# Nanobody replacements against a Brochothrix putative acetyltransferase

This site asks a binder to cover greasy side chains while accommodating the charges beside them. On the target, a putative acetyltransferase from Brochothrix, helices present phenylalanine, leucine and alanine near lysines, and an adjoining loop mixes leucines with aspartates. All structures and outcomes here are computed by a predictive model, and none has been confirmed by experiment.

Target sequence: MHFIQVTTKEQLQEAFKIRFTVFVDEQGVDAAHELDDFDSLGSTAIHLIFVDNEKTIGAARLRFIDDCAKMERICVLAEYRKGGVGRLIMTGLENIARDKQMTFAKLHGQTQAEGFYNKLGYEKSSDIFFEEGIPHIEMKKTL

Starting nanobody (VHH): QVQLQESGGGLVQPGGSLRLSCAASGTIVSKNIMGWYRQAPGKERELVASISLEDIVLYAESVEGRFTISRDNVKNTLYLQMNSLKPEDTAMYYCRDNKYKSWGQGTQVTVSS

Modelled complex:
Amino acid sequence: MHFIQVTTKEQLQEAFKIRFTVFVDEQGVDAAHELDDFDSLGSTAIHLIFVDNEKTIGAARLRFIDDCAKMERICVLAEYRKGGVGRLIMTGLENIARDKQMTFAKLHGQTQAEGFYNKLGYEKSSDIFFEEGIPHIEMKKTL
Amino acid sequence: QVQLQESGGGLVQPGGSLRLSCAASGTIVSKNIMGWYRQAPGKERELVASISLEDIVLYAESVEGRFTISRDNVKNTLYLQMNSLKPEDTAMYYCRDNKYKSWGQGTQVTVSS
Repeated sequence: MHFIQVTTKEQLQEAFKIRFTVFVDEQGVDAAHELDDFDSLGSTAIHLIFVDNEKTIGAARLRFIDDCAKMERICVLAEYRKGGVGRLIMTGLENIARDKQMTFAKLHGQTQAEGFYNKLGYEKSSDIFFEEGIPHIEMKKTL
Repeated sequence: QVQLQESGGGLVQPGGSLRLSCAASGTIVSKNIMGWYRQAPGKERELVASISLEDIVLYAESVEGRFTISRDNVKNTLYLQMNSLKPEDTAMYYCRDNKYKSWGQGTQVTVSS
């Protein structure tokens, strides 16, 4: 498994397909809310796909706000969700953020994933709030 | 203010075709993520097709190969060409501008045997 930073329309389409499969079809996010203004090659966001044996199996998006890297849309196809894949993805995103000289990373994690992010050094930094009807918390890490 | 006006719906036999149009004002169709959604009675609204800034298209699995989303930048209009229509395609079809989160009023498509 390895990262590809999205630079082509075909790669971005792969990222969108993974996100729709996981967030819309599986989790019930409203399809009208899944894509936003950061979902283009010309945006300031960095899009990533995760590839295993030439199959796209995951996607993520990074935005940079001041000195903070916001990690968004982190998803992996259900059949590839082994314990090591999530850690590998987060490590890769953090390395990109460090290469961009970011001081912090943050994310809006679904509440059932808090333990996973804690093990990676993220700490809760908000009360529970709802995004797309799913409970979330903000979590931050110093890079 | 964004205004989206759908047209082109109607009654059609199974296997027939329709072309939906969404005329837009207050937004630029070629500069935004645009989409077609549908809602059948008693069901939740679902994505039919979307088109992004680089003309990256996504289709619902149920319509892929039968429907084509496109846009005309001169007319500032979004289209949905619907071929090989089935009774399960019966729904109200809505145009949406993702940047301003605006919806049209919808156009009814009815496919009856």

Numbering is sequential along each chain and follows no antibody scheme.

The starting binder's CDR2 meets the helical face, with I56 against target K9, L12, Q13 and F16, and L58 against target F16 and F20. Binder E54 reaches target K9, S40 and L41, while I33 in CDR1 covers target L35. In CDR3, R96 and N98 hydrogen-bond to the backbone of target A32 and L35, respectively. Framework residues Y37, L47 and W103 add contacts around target F20, A31 and A32.

Every replacement is made in the binder. Each candidate is compared with the parent sequence, the best design up to that point, which at first is the starting nanobody.

## Candidate 1: I56G

I56G is far inferior by the score. The parent's isoleucine rests among target K9, L12, Q13 and F16, and with glycine the model finds no reliable binding mode. Losing the side chain probably leaves this largely nonpolar patch uncovered, and glycine may also loosen CDR2.

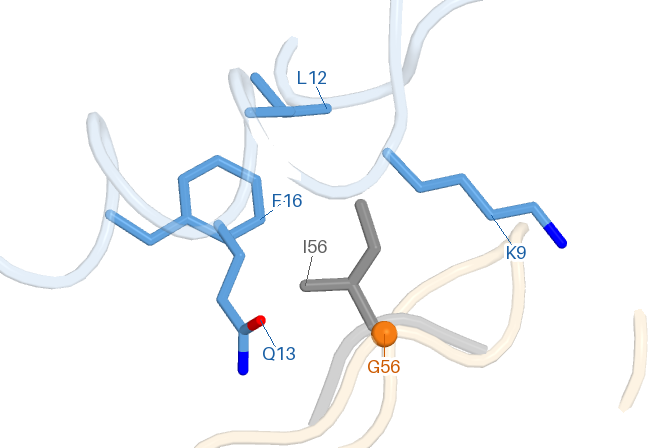
I56G is laid onto the parent's pose near target K9, L12, Q13 and F16, with the old side chain gray, the new residue orange and target residues blue. Only one of the repeated predictions is pictured each time, with dashes for its possible hydrogen bonds; the discussion ignores those that don't recur across predictions.

## Candidate 2: L53F/E54R/I56Y

L53F/E54R/I56Y underperforms badly in silico, leaving no trustworthy complex. In the parent, L53 grazes target S40, E54 hydrogen-bonds with target K9 and L41, and I56 covers the helical patch. Arginine brings positive charge near target K9 and the aromatic rings add bulk, but these possible causes cannot be separated.

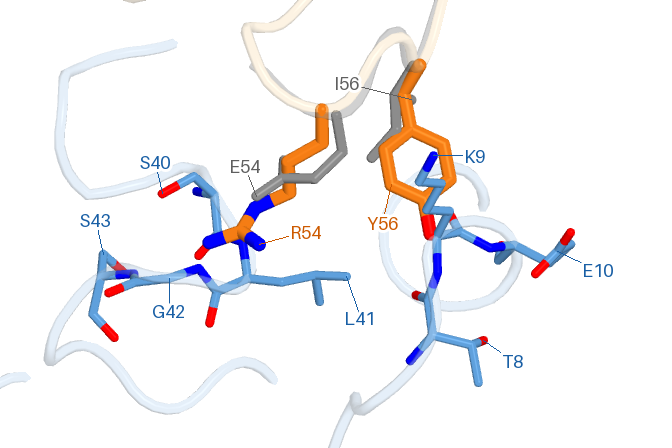
E54R and I56Y are overlaid on the parent's pose near target K9, S40 and L41.

## Candidate 3: I33W/I56D

The predicted effect of I33W/I56D is strongly negative, and the binder's placement becomes uncertain. Both isoleucines cover nonpolar surface in the parent. Tryptophan may crowd target L35, while aspartate would be costly to bury beside target L12 and F16. Either could be enough.

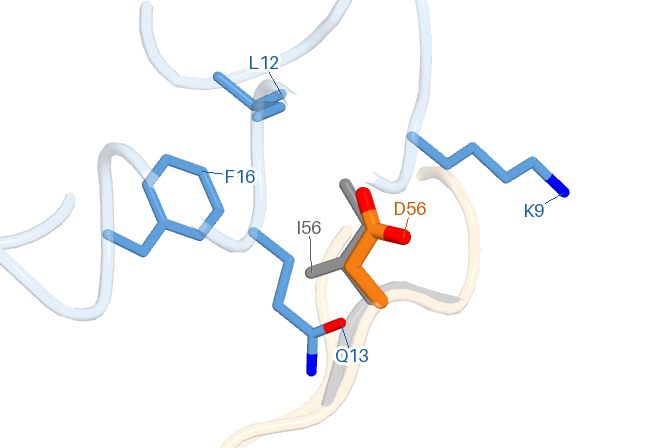
I56D is superimposed on the parent's pose beside target K9, L12, Q13 and F16.

## Candidate 4: I33G/S52T/K99R

I33G/S52T/K99R is much less likely to bind, by the model, which cannot dock it convincingly. The parent's S52 has no consistent partner, and its K99 only brushes target D37. Removing the contact between binder I33 and target L35 is therefore the most plausible cause, though it is not isolated.

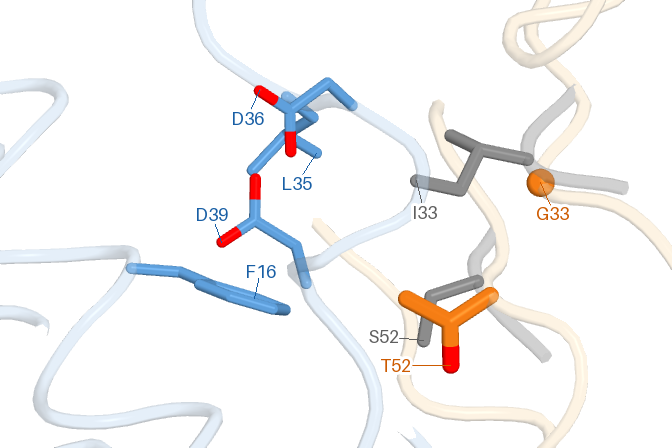
I33G and S52T are shown with target F16, L35, D36 and D39.

## Candidate 5: I56V/L58I/N98D

I56V/L58I/N98D is inferior by the score. Valine keeps the same partners at position 56, and I58 retains target F16 and F20 while adding K17, which also gains a salt bridge from binder E64. However, D98 loses the hydrogen bond to the backbone of target L35 and sits near the like-charged target D37. Binder W103 also leaves target A32. These losses appear to outweigh the gains.

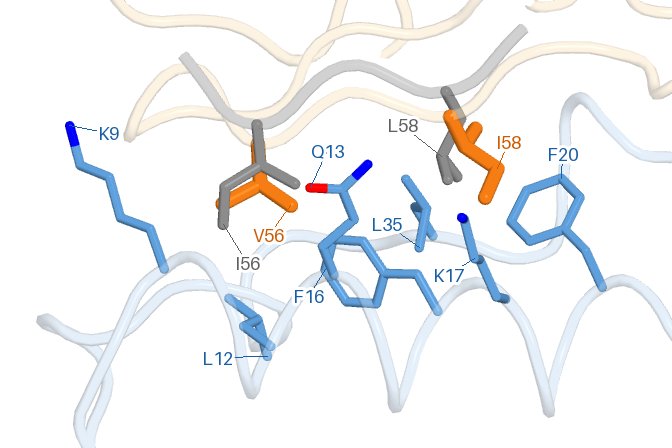
I56V and L58I are shown with target K9, L12, Q13, F16, K17 and F20.

## Candidate 6: I56K

I56K underperforms by a wide margin in silico, with no dependable pose. Lysine puts a flexible, charged chain where isoleucine meets target L12 and F16, close to the positive target K9. Together with the glycine result, this suggests that the position needs nonpolar bulk.

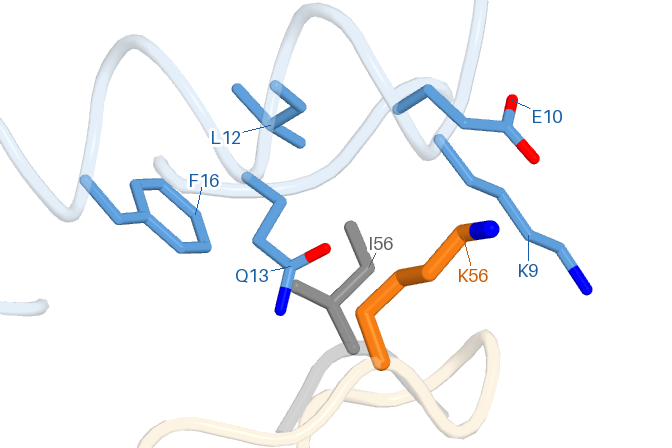
I56K is laid onto the parent's pose among target K9, L12, Q13 and F16.

## Candidate 7: S50Y/S52Y

For S50Y/S52Y, the predicted effect is large and negative, and no credible complex emerges. The parent's S50 only skims target L35, and S52 makes no lasting contact. With so little to lose, the likelier problem is that one or both tyrosines are too big for the space.

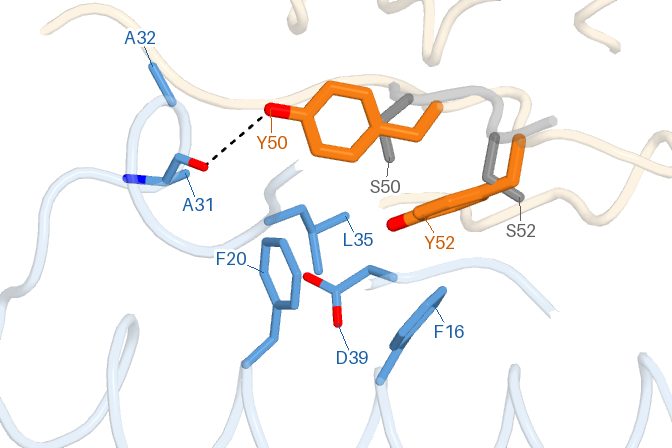
S50Y and S52Y are shown near target F16, F20, L35 and D39.

## Candidate 8: L53R

L53R is less likely to bind, by the model. Arginine turns leucine's faint contact with target S40 into a hydrogen bond, so the contacts do not explain the decline. That bond may be too weak to repay the cost of restraining a long, well-hydrated side chain.

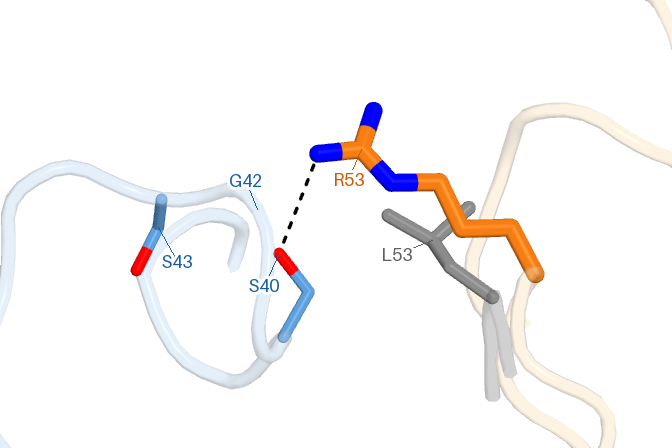
L53R is shown beside target S40, G42 and S43.

## Candidate 9: N98D

N98D underperforms in silico. Asparagine's amide can donate a hydrogen bond to the backbone of target L35, whereas aspartate's carboxylate cannot, and it brings negative charge close to target D37. A new contact between binder L47 and target A31 does not compensate. This replacement could thus account for the decline in candidate 5.

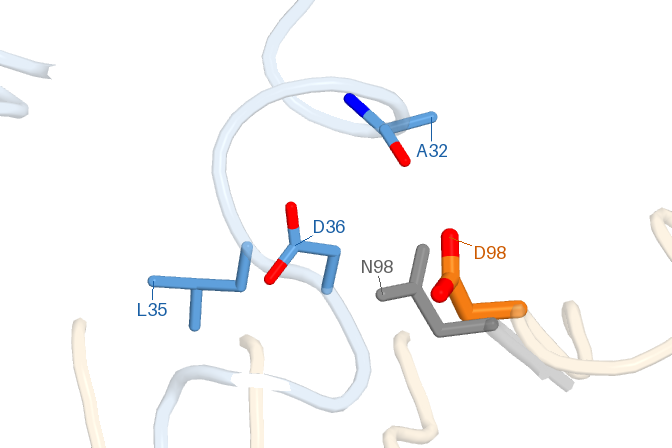
N98D is shown with target A32, L35 and D36.

## Candidate 10: E54M/R96F

E54M/R96F is markedly inferior by the score, and the model cannot settle on a pose. The parent's E54 hydrogen-bonds to the backbone of target L41, and its R96 to that of target A32. Nonpolar side chains probably leave such groups unsatisfied, although the share of each replacement is unknown.

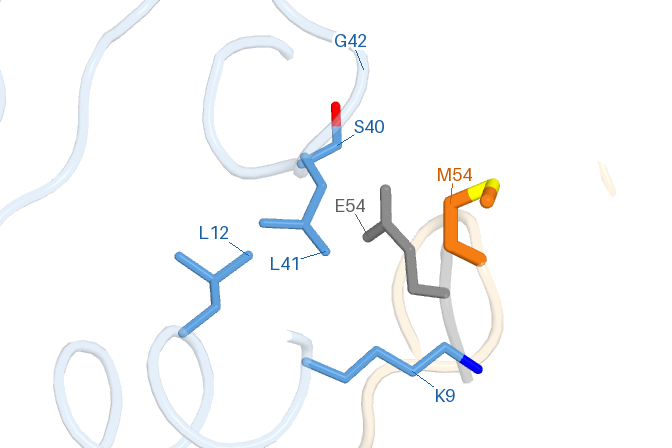
E54M is shown near target K9, L12, S40 and L41.

## Candidate 11: S50A/R96V

The predicted effect of S50A/R96V is negative. Alanine touches target L35 as lightly as serine does, but valine loses both arginine's hydrogen bond and its side-chain contact with target A32. The contacts point to position 96, where valine is short and has no side-chain donor.

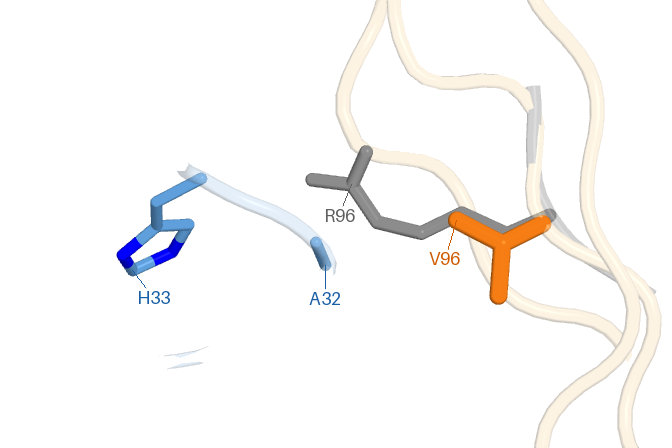
R96V is shown beside target A32 and H33.

## Candidate 12: E54D

E54D is superior by the score and enters the parent sequence. Aspartate preserves the backbone hydrogen bond to target K9, the bond to the backbone of target L41, and the contacts with target K9, S40 and L41. Binder L47 gains target A31, but it also does so in the inferior candidate 9, so the contacts leave the gain largely unexplained. A shorter acid may hold the same arrangement with less strain.

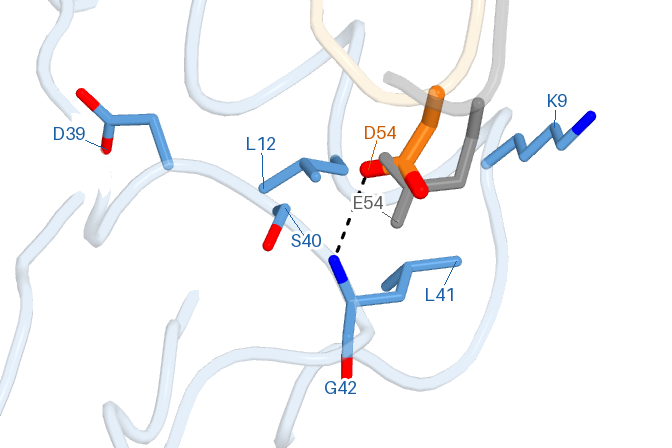
E54D is shown among target K9, D39, S40 and L41.

## Candidate 13: L53N/D54R

L53N/D54R is far less likely to bind, by the model, and has no well-defined placement. Asparagine replaces a leucine that now rests on target S40, and arginine removes the acid between target K9 and L41. Arginine at 54 also appears in candidate 2, which suggests a poor fit, though it is never tested alone.

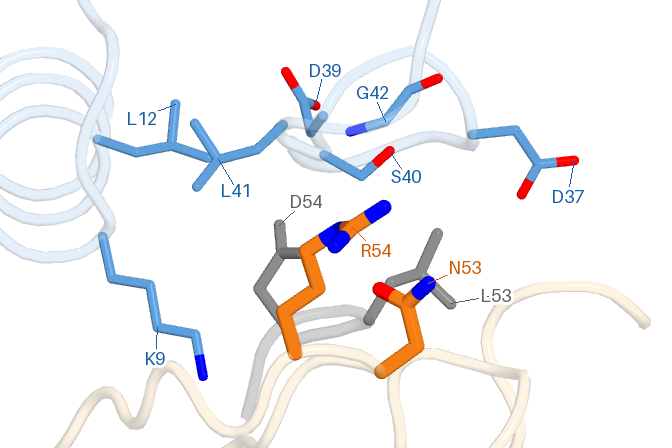
L53N and D54R are overlaid on the parent's pose near target K9, D39, S40 and L41.

## Candidate 14: K99R

K99R performs about the same as the parent in silico and is not retained. Lysine has no regular partner here, and arginine makes only glancing contact with target D37, while binder L47 loses target A31. The charges are complementary, but the contact seems too loose to matter.

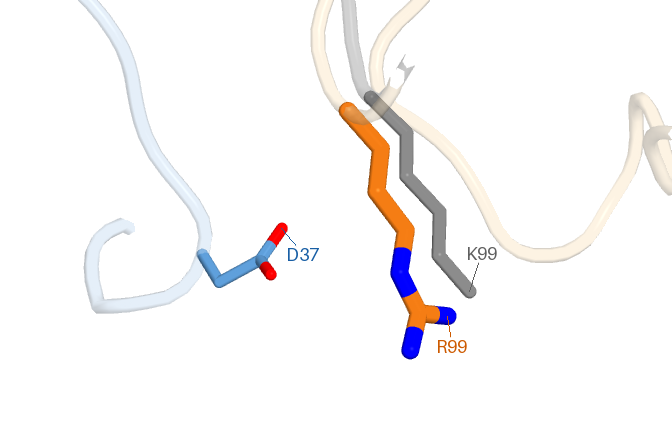
K99R is shown near target D37.

## Candidate 15: S52R/V57S

S52R/V57S is heavily inferior by the score, with no reliable complex. The parent's S52 lies just within reach of target F16, where arginine could be too large and too charged. Binder V57 bonds to target Q13 through its backbone, which serine could also do, so position 52 is the likelier, unproven cause.

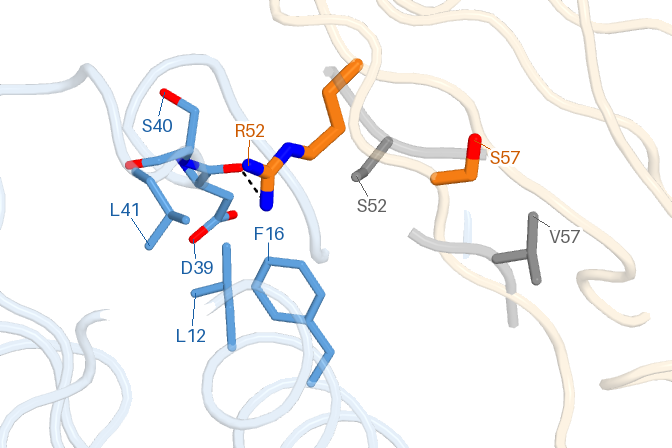
S52R and V57S are shown with target L12, F16, D39 and S40.

## Candidate 16: S52T/K99R

The predicted effect of S52T/K99R is positive, and both replacements join the parent sequence. Threonine lightly touches target L35 as well as F16, and R99 now forms a salt bridge with target D37, although binder L47 loses target A31.

Since K99R alone is neutral, threonine makes the difference, either by itself or together with arginine. Its extra methyl group may settle the binder so that the bridge can form. The result also strengthens the case against I33G in candidate 4, although that parent still has E54.

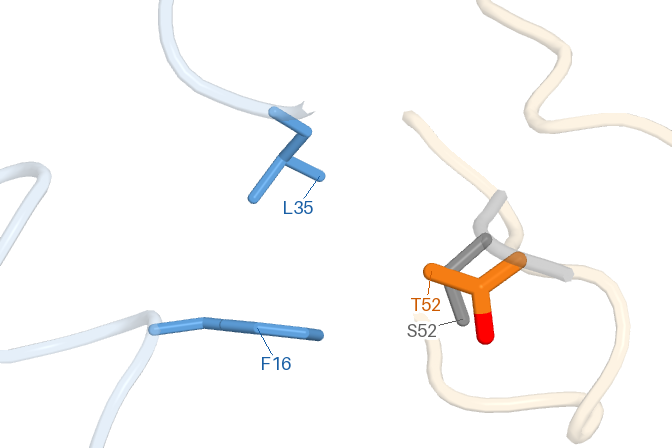
S52T is shown with target F16 and L35.

## Candidate 17: D54Q/I56F/R99G

D54Q/I56F/R99G underperforms severely in silico and cannot be placed with confidence. Glutamine removes the charge near target K9 and L41, phenylalanine may overfill the space beside target L12 and F16, and glycine cannot bridge to target D37. With all these contacts changed at once, no single cause stands out.

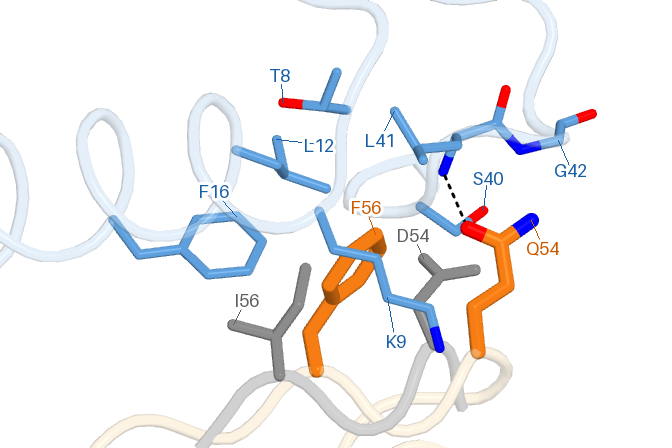
D54Q and I56F are shown near target K9, L12, F16, S40 and L41.

## Candidate 18: S50V/L53I/V57T

S50V/L53I/V57T is more likely to bind, by the model, and becomes the parent sequence. Valine turns serine's marginal contact with target L35 into firm nonpolar packing. Binder I53 stays against target S40, and T57 keeps the backbone hydrogen bond to target Q13. Position 50 shows the clearest change, but the gain belongs to the set as a whole.

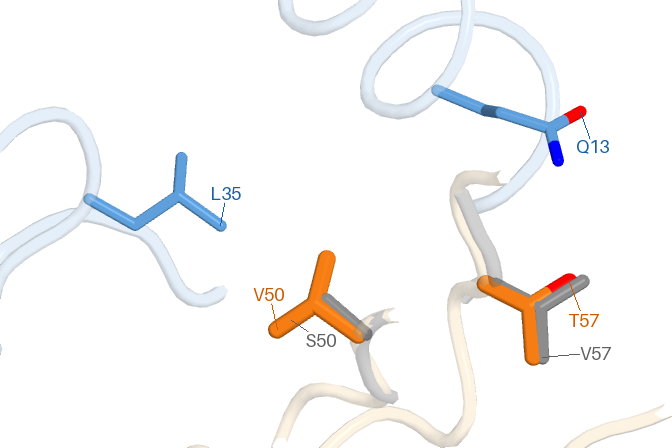
S50V and V57T are shown with target L35 and Q13.

## The resulting design

Candidate 18 is the best overall, carrying S50V/S52T/L53I/E54D/V57T/K99R. It is far superior to the starting nanobody by the score, and its interface is predicted with confidence.

Final sequence: QVQLQESGGGLVQPGGSLRLSCAASGTIVSKNIMGWYRQAPGKERELVAVITIDDITLYAESVEGRFTISRDNVKNTLYLQMNSLKPEDTAMYYCRDNRYKSWGQGTQVTVSS

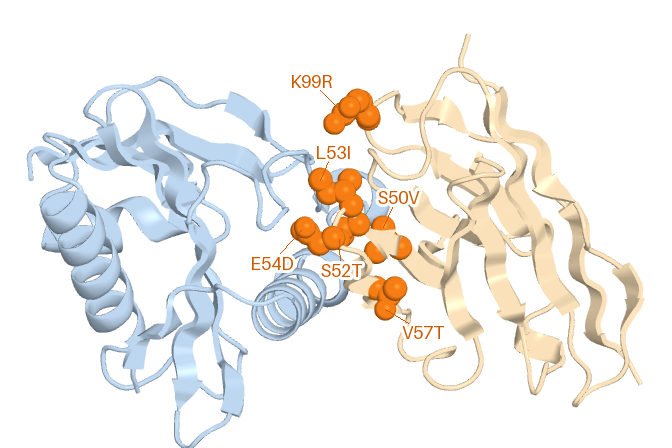
The final complex has the target in pale blue, the binder in pale orange and the side chains that differ from the start as orange spheres.

## What the predictions favor at this site

The predictions favor medium-sized aliphatic side chains over the target's nonpolar patches. Binder I56 suits target L12 and F16, with L58 and L47 extending the cover to target F20. Binder I33 and V50 meet target L35, with the small T52 nearby, while framework Y37 and W103 rest against target A32.

The favored polar residues each have a particular partner. Binder position 54 prefers the shorter acid between target K9 and L41, and the backbone at 57 bonds to target Q13. Binder R96 and N98 supply donors to the backbone of target A32 and L35. Arginine at 99 pairs with target D37, but its predicted benefit appears only alongside T52.

Single replacements argue against glycine or lysine at binder position 56, arginine at 53 and aspartate at 98. Combined replacements give less certain warnings against bulky residues at 33, 50, 52 and 56, glycine at 33, loss of the acid at 54 and nonpolar residues at 96. Overall, the model favors small adjustments in shape that preserve the hydrogen bonds to the target's backbone.